# Mutating a minibinder against LA_1736

The target is the UPF0235 protein LA_1736 from Leptospira interrogans serogroup Icterohaemorrhagiae serovar Lai.

Target sequence: MKFTVYVKPNSKKVFFRKEEDGVLTIAVREPALEGKANEAVIESISKEMKVPKSKIRILSGQKNKKKIIEIDL

Starting minibinder: SQEAAEVAALKDEIEATENKIQDIIDEYEDALSEDEFVMLYRSVHRIGMIGGGDDEVKDIDILKLRIAYLKILREEVKAYVEKKAAEAAAAANQ

This is the structural model for those sequences.
């Protein structure tokens, strides 16, 4: 299942928001550099949606704050 | 094709404009609550829904409309977050 995800890297506040239309807004402390924010986003989704990391893939937006992420639910 | 190239260029401009709006929002993190942050990010998302809300949109007129609305939104977001920062600064000087 594909989700539109908006990511705030370098955030002082960490949060995970899922809206009723399925859009995710995720704030992580990690910087956008070297894939650190992307790994933190995968970890946040894994924790909050109770899905193994192996079932979470970033399909587009690897370097953008707006991402399309596939989650096998 | 020339049409495919124009669609790609418009999608790149949309992405760049969305990123600028998101950078503005992020810059004002200290002045925004979590709810306000999410509200502003969702306003960007709503513009992406114009004409069906699909990344596969290839209608050039729809893509241009999204760009026009994103430029308006950019100015509205900038004004909103600047106002929030000014209010926070005023409160801190009590």
């Amino acid at each position: 299942m594909k989700f539109t995800v908006y990511v705030k890297p370098n955030s002082k506040k960490v949060f995970f928001r899922k809206e009723e239309d399925g859009v995710l807004t995720i704030a992580v402390r990690e910087p956008a550099l070297e894939g650190k924010a992307n790994e933190a986003v995968i970890e946040s989704i894994s924790k909050e949606m109770k899905v193994p990391k192996s079932k979470i893939r970033i399909l587009s937006g690897q370097k953008n704050k707006k991402k399309i992420i596939e989650i096998d639910l | 094709s020339q049409e495919a190239a124009e669609v790609a260029a418009l999608k790149d401009e949309i992405e760049a404009t969305e990123n600028k709006i998101q950078d503005i929002i992020d810059e004002y993190e200290d002045a925004l609550s979590e709810d306000e942050f999410v509200m502003l990010y969702r306003s960007v998302h709503r513009i992406g829904m114009i004409g069906g809300g699909d990344d596969e949109v290839k209608d050039i007129d729809i893509l241009k409309l999204r760009i026009a609305y994103l430029k308006i939104l950019r100015e509205e977001v900038k004004a909103y977050v600047e106002k929030k920062a000014a209010e926070a600064a005023a409160a801190a000087n009590q």

Every structure and binding outcome here is computed, and none is measured.

## Mutant 1

Gain, loss or no change from the binder mutation p.Glu29Trp?

Prediction: Loss.

On helix 1, Glu29 forms a salt bridge with target Lys8 and hydrogen bonds to target Ser11 and the Lys12 backbone. Tryptophan rests against target Lys8, Lys13 and Phe15 but makes none of those polar links, suggesting that bulk cannot replace an acid here. The starting design remains the parent sequence, the best so far and the basis for the next mutant.

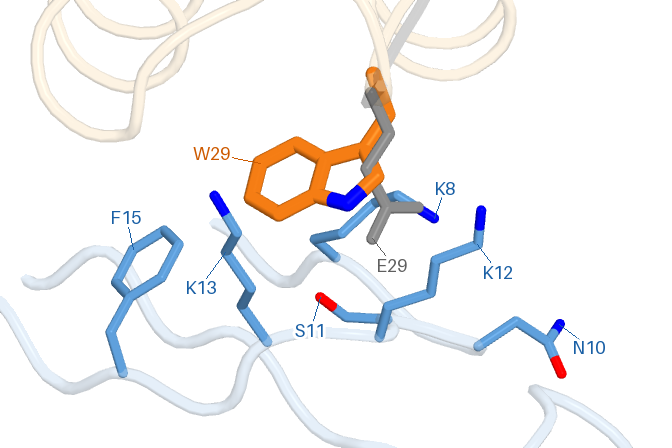
p.Glu29Trp near target Lys8, Ser11, Lys12 and Phe15, with the old side chain gray, the new one orange and target residues blue. Throughout, dashed lines are the polar contacts of just the one model drawn; the text counts only contacts that most of the models share.

## Mutant 2

Does p.Asn19Leu + p.Val38Gln + p.Tyr41Val + p.Asp55Ile undermine what the parent sequence does well?

Prediction: Yes, severely.

No reliable binding pose emerges. In the parent, helix 2 sets Val38 against target Phe15, Arg17 and Thr25, and Tyr41 against target Tyr6, while binder Asn19 and Asp55 only graze the target. Disturbed helix 2 packing is a plausible cause, though no mutation is isolated.

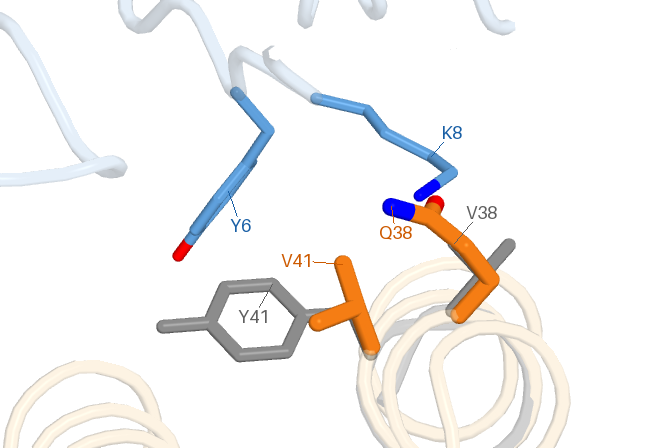
p.Val38Gln + p.Tyr41Val near target Tyr6 and Lys8, with the old binder overlaid on the new pose.

## Mutant 3

True or false: p.Glu15Asp + p.Leu32Phe is predicted to bind less tightly than the parent sequence.

Prediction: True, modelled binding weakens.

Shortening binder Glu15 removes its hydrogen bond to target Asn64, and helix 1 also loses salt bridges to target Lys65 and Lys66. Phe32, in a binder loop, gains a backbone hydrogen bond to target Lys13, but the new contacts apparently fail to compensate.

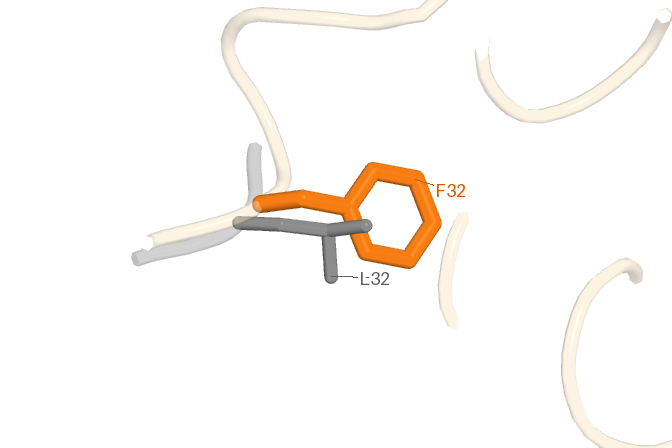
p.Leu32Phe, with no target residue near enough to draw.

## Mutant 4

Gain, loss or no change from p.Val44Thr + p.Ile60Pro?

Prediction: Gain.

Neither original residue steadily touches the target. Now Thr44 on helix 2 just brushes target Tyr6, while Pro60 on helix 3 stays out of contact. Binder Asp26 gains a salt bridge to target Lys8, and binder Tyr41 shifts from target Tyr6 to Lys8 and Thr25. The benefit may be indirect and cannot be assigned to either mutation. Both join the parent sequence.

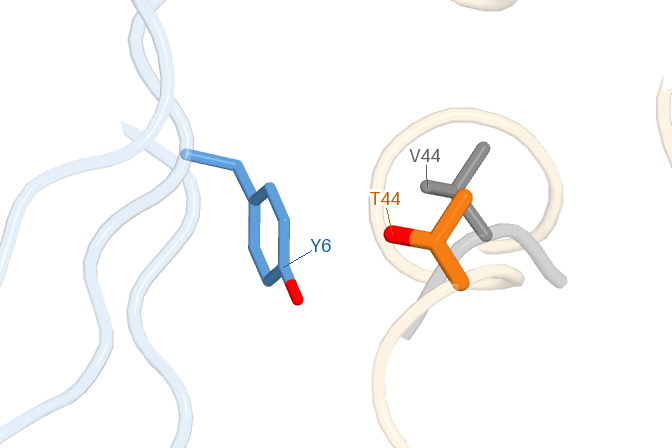
p.Val44Thr beside target Tyr6.

## Mutant 5

Does p.Glu15Asp + p.Glu27Arg + p.Tyr41Arg + p.Glu76Lys undermine the parent sequence?

Prediction: Yes, it does.

Binder Arg41 reaches target Tyr6 and hydrogen bonds to the Val7 backbone, but brings positive charge near target Lys65. Binder Asp15 bonds to target Asn64, while positions 27 and 76 remain off the interface. Salt bridges to target Lys8 and Lys66 disappear. A more positive binder may suit this lysine-rich surface poorly.

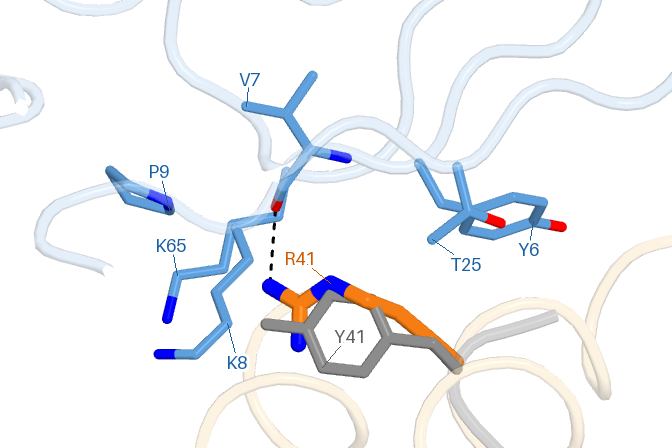
p.Tyr41Arg among target Tyr6, Val7, Lys8 and Lys65.

## Mutant 6

True or false: p.Tyr41Trp is expected to bind less tightly than the parent sequence.

Prediction: False; computed binding is roughly equal.

Tyrosine touches target Lys8 and Thr25. The larger tryptophan spans target Tyr6, Val7, Lys8 and Lys65 and hydrogen bonds to the Val7 backbone. However, binder Asn19 loses its bond to target Asn64, and binder Asp26 its salt bridge to target Lys65. The changes seem to cancel, and the parent stays.

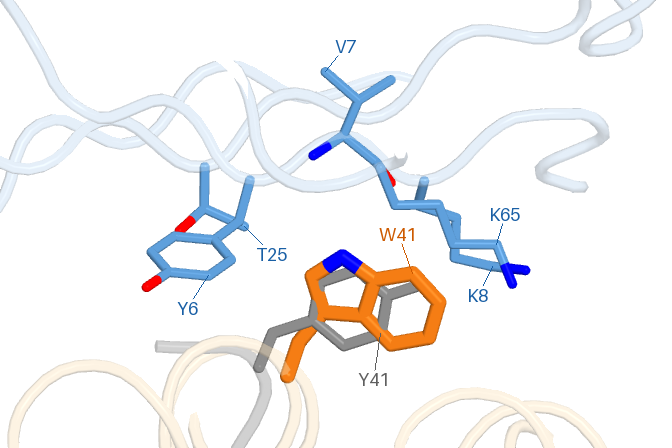
p.Tyr41Trp among target Tyr6, Val7, Lys8 and Lys65.

## Mutant 7

Gain, loss or no change from p.Glu18Asp + p.Phe37Glu?

Prediction: A large loss.

In the parent, Glu18 on helix 1 pairs with target Lys66, and Phe37 on helix 2 lies against target Lys8 and Phe15. The mutant cannot be placed with confidence. The shorter acid, the missing aromatic ring or both could be responsible.

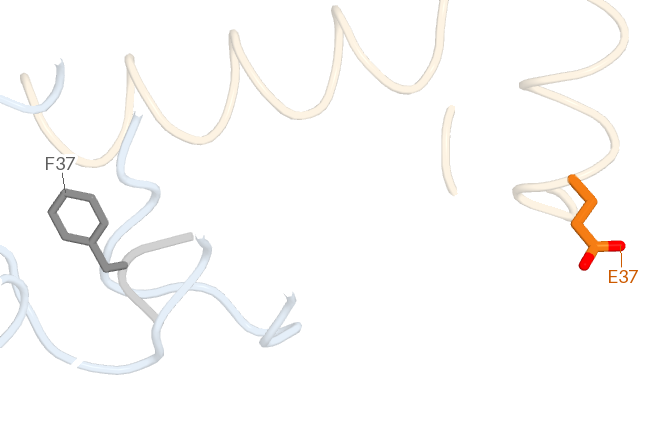
p.Phe37Glu, with the old binder overlaid on the new pose and no target residue near enough to draw.

## Mutant 8

Does p.Ile24Leu + p.Phe37Glu + p.Tyr41Arg + p.Ala88Lys undermine the parent sequence's strengths?

Prediction: Yes, badly.

Again the pose is uncertain. Binder positions 24 and 88 have no stable target contact in the parent, so suspicion falls on helix 2, where charged side chains replace the rings covering target Lys8, Phe15 and Thr25.

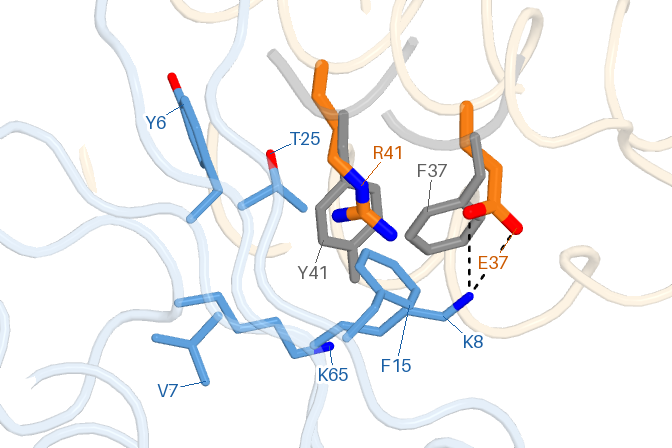
p.Phe37Glu + p.Tyr41Arg near target Tyr6, Lys8, Phe15 and Thr25.

## Mutant 9

True or false: p.Val38Ala + p.Ala79Ile is predicted to bind less tightly than the parent sequence.

Prediction: True, its expected grip is weaker.

Binder Ala38 still meets target Arg17 and Thr25 but no longer reaches Phe15, and binder Glu34 loses its salt bridge to target Arg17. Position 79 on helix 3 stays out of contact. Valine's branched side chain probably fills this spot better, though it is not changed alone.

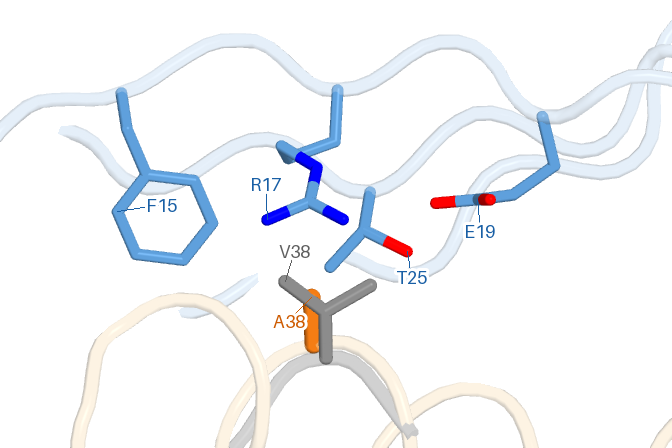
p.Val38Ala facing target Phe15, Arg17, Glu19 and Thr25.

## Mutant 10

Gain, loss or no change from p.Gln22Phe + p.Tyr41Arg?

Prediction: Essentially no change.

On helix 1, Gln22 leans on target Lys65, whereas phenylalanine also covers Tyr6 and Lys66. Binder Arg41 trades target Lys8 and Thr25 for Tyr6 and the Val7 backbone. Lost polar links to target Asn64 and Lys8 may offset the broader packing. Neither mutation is kept.

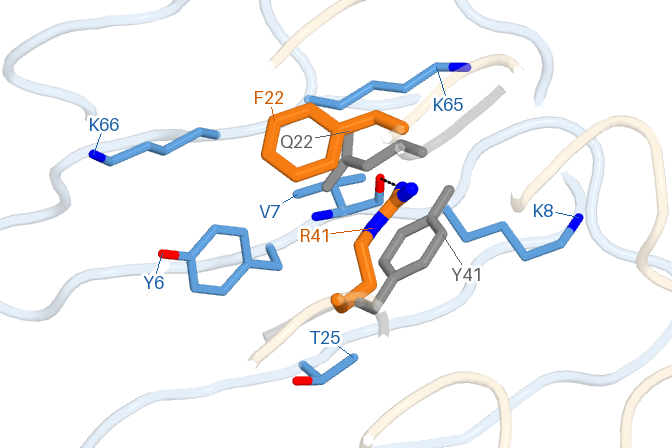
p.Gln22Phe + p.Tyr41Arg near target Tyr6, Val7, Lys65 and Lys66.

## Mutant 11

Does p.His45Asn undermine what the parent sequence does well?

Prediction: Yes, it undermines it.

On helix 2, His45 nestles against Thr4, Tyr6 and Val23 on the target's strands. Asparagine retains only Tyr6, with a backbone hydrogen bond. The histidine ring likely covers this patch in a way the smaller amide cannot.

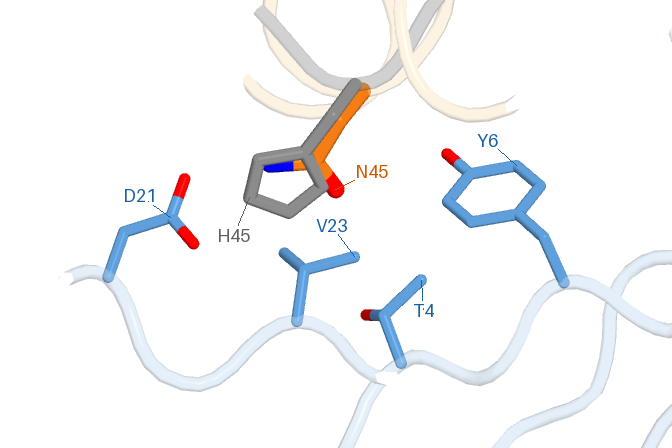
p.His45Asn beside target Thr4, Tyr6 and Val23.

## Mutant 12

True or false: p.Asp23Tyr + p.Tyr41Phe is expected to bind less tightly than the parent sequence.

Prediction: True, modelled binding is far weaker.

Asp23 on helix 1 pairs with target Lys65, but its replacement finds no lasting partner. Binder Phe41, lacking tyrosine's hydroxyl, keeps target Lys8 and loses Thr25. Other helix 1 links to target Lys8, Asn64 and Lys66 also go. Removing the acid is a likely contributor, although the mutations are not separated.

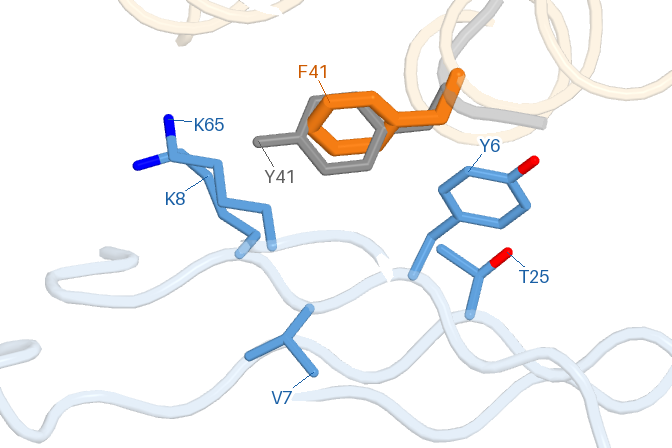
p.Tyr41Phe near target Tyr6, Lys8 and Thr25.

## Mutant 13

Gain, loss or no change from p.Tyr41Ile?

Prediction: Gain.

Binder position 41 moves from target Lys8 and Thr25 onto Tyr6. Binder Gln22 gains a hydrogen bond to the target's Val7 backbone, and binder Glu29 bonds to target Ser11 and the Lys12 backbone. Tryptophan also reaches Tyr6 without benefit, so that contact alone is no explanation. Perhaps the compact isoleucine lets its neighbours settle better. It joins the parent sequence.

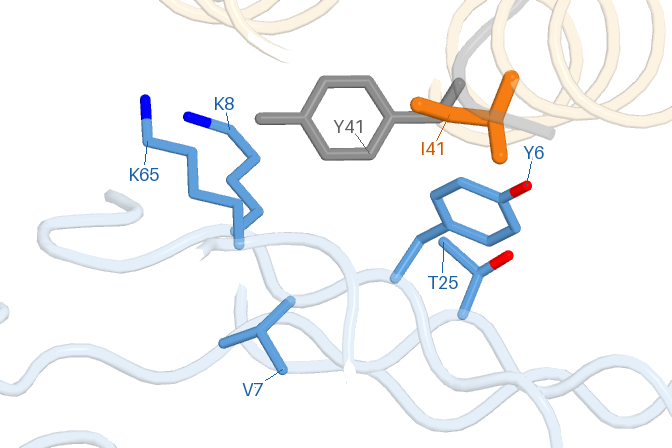
p.Tyr41Ile near target Tyr6, Val7, Lys8 and Thr25.

## Mutant 14

Does p.Gln22Phe + p.Phe37Glu + p.Ile41Arg + p.Asp61Glu undermine the parent sequence?

Prediction: No, it builds on it slightly.

Binder Phe22 gives up the bond to target Val7 but spreads across Tyr6, Lys65 and Lys66. Binder Glu37 exchanges contact with target Phe15 and Thr25 for a salt bridge to Lys8. Binder Arg41 touches target Lys8 as well as Tyr6, while Glu61 on helix 3 stays off the interface.

Since p.Phe37Glu also appears in the large losses of mutants 7 and 8, its effect seems to depend on context, possibly including Phe22's extra packing. All four mutations carry forward.

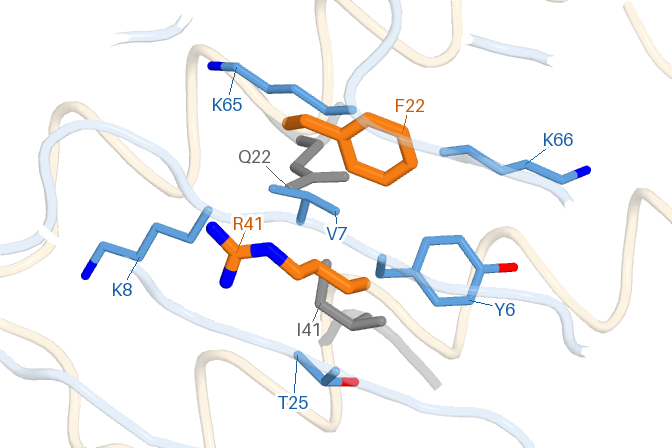
p.Gln22Phe + p.Ile41Arg near target Tyr6, Lys8, Lys65 and Lys66.

## Mutant 15

True or false: p.Asn19Leu + p.Asp23Phe + p.Arg41Tyr + p.Asp54Gln is predicted to bind less tightly than the parent sequence.

Prediction: True, computed binding drops.

Binder Leu19 touches target Lys65 in place of a hydrogen bond to Asn64, and binder Phe23 forfeits the salt bridge to that lysine. In a binder loop, Gln54 reduces a salt bridge with target Lys66 to a hydrogen bond. Binder Tyr41 keeps target Lys8 but not Tyr6. Lost charge pairing plausibly contributes.

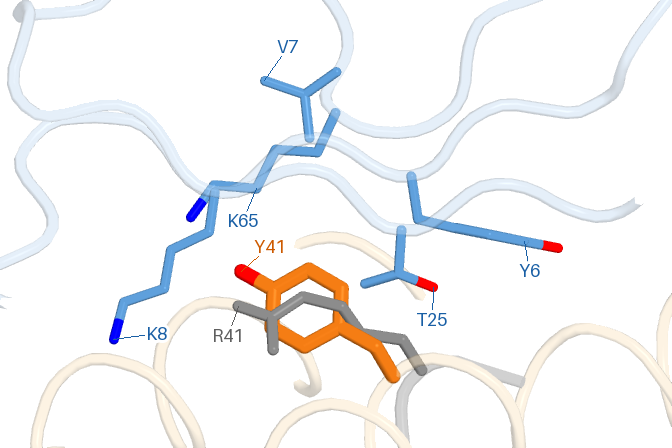
p.Arg41Tyr near target Tyr6 and Lys8.

## Mutant 16

Gain, loss or no change from p.Glu29Asp + p.Ser43His + p.Asp54Val + p.Arg66Asn?

Prediction: Loss.

The binder's shorter Asp29 still pairs with target Lys8 but no longer reaches Lys12, and binder Val54 loses the salt bridge to target Lys66. Binder positions 43 and 66 lack stable target contacts before and after, so the altered acids are the likelier causes.

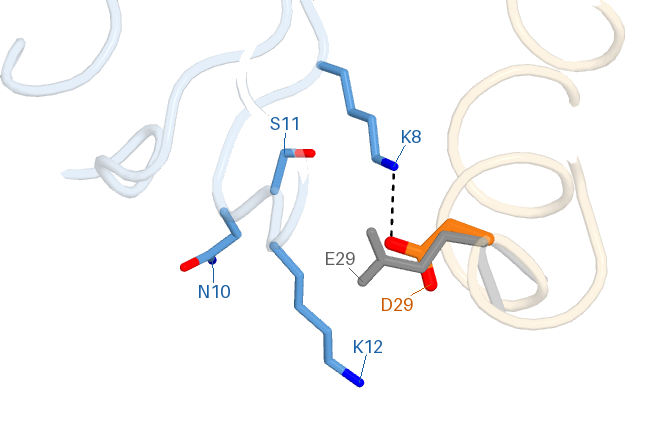
p.Glu29Asp near target Lys8, Ser11 and Lys12.

## What this target wants

The best design is mutant 14, predicted to be far better than the start and modelled with a confident interface. It carries p.Gln22Phe + p.Phe37Glu + p.Tyr41Arg + p.Val44Thr + p.Ile60Pro + p.Asp61Glu.

Final sequence: SQEAAEVAALKDEIEATENKIFDIIDEYEDALSEDEEVMLRRSTHRIGMIGGGDDEVKDPEILKLRIAYLKILREEVKAYVEKKAAEAAAAANQ

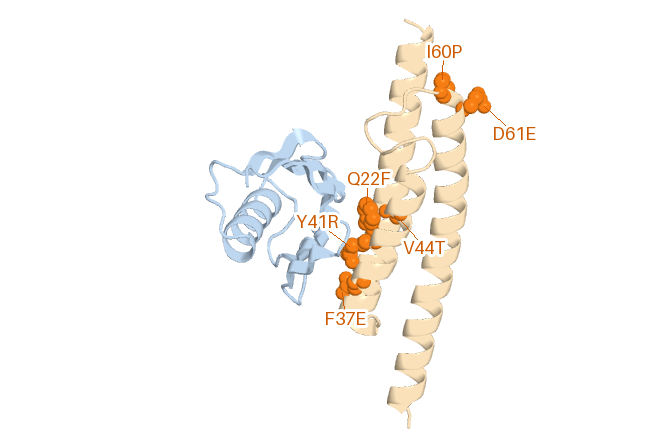
The final complex, with the target pale blue, the binder pale orange and side chains that differ from the start as orange spheres.

The predictions favor acids facing the target's basic residues. Binder Glu18 and Asp54 pair with target Lys66, Asp23 and Asp26 with target Lys65, Glu29 and Glu37 with target Lys8, Asp30 with target Lys12, and Glu34 and Asp35 with target Arg17. Binder Glu15 and Asn19 add hydrogen bonds to target Asn64, while binder Arg42 meets target Asp21.

They also favor covering the target's strands, with branched Val38 over target Arg17 and Thr25, and the binder's His45 and Phe22 rings against target Tyr6. At binder position 41, isoleucine helps on its own, tryptophan brings no net gain, and arginine works in some combinations.

The changes to avoid, on these predictions, are removing or shortening interface acids, shrinking binder positions 38 or 45, and assuming that Glu37 will work outside the combination that accommodates it.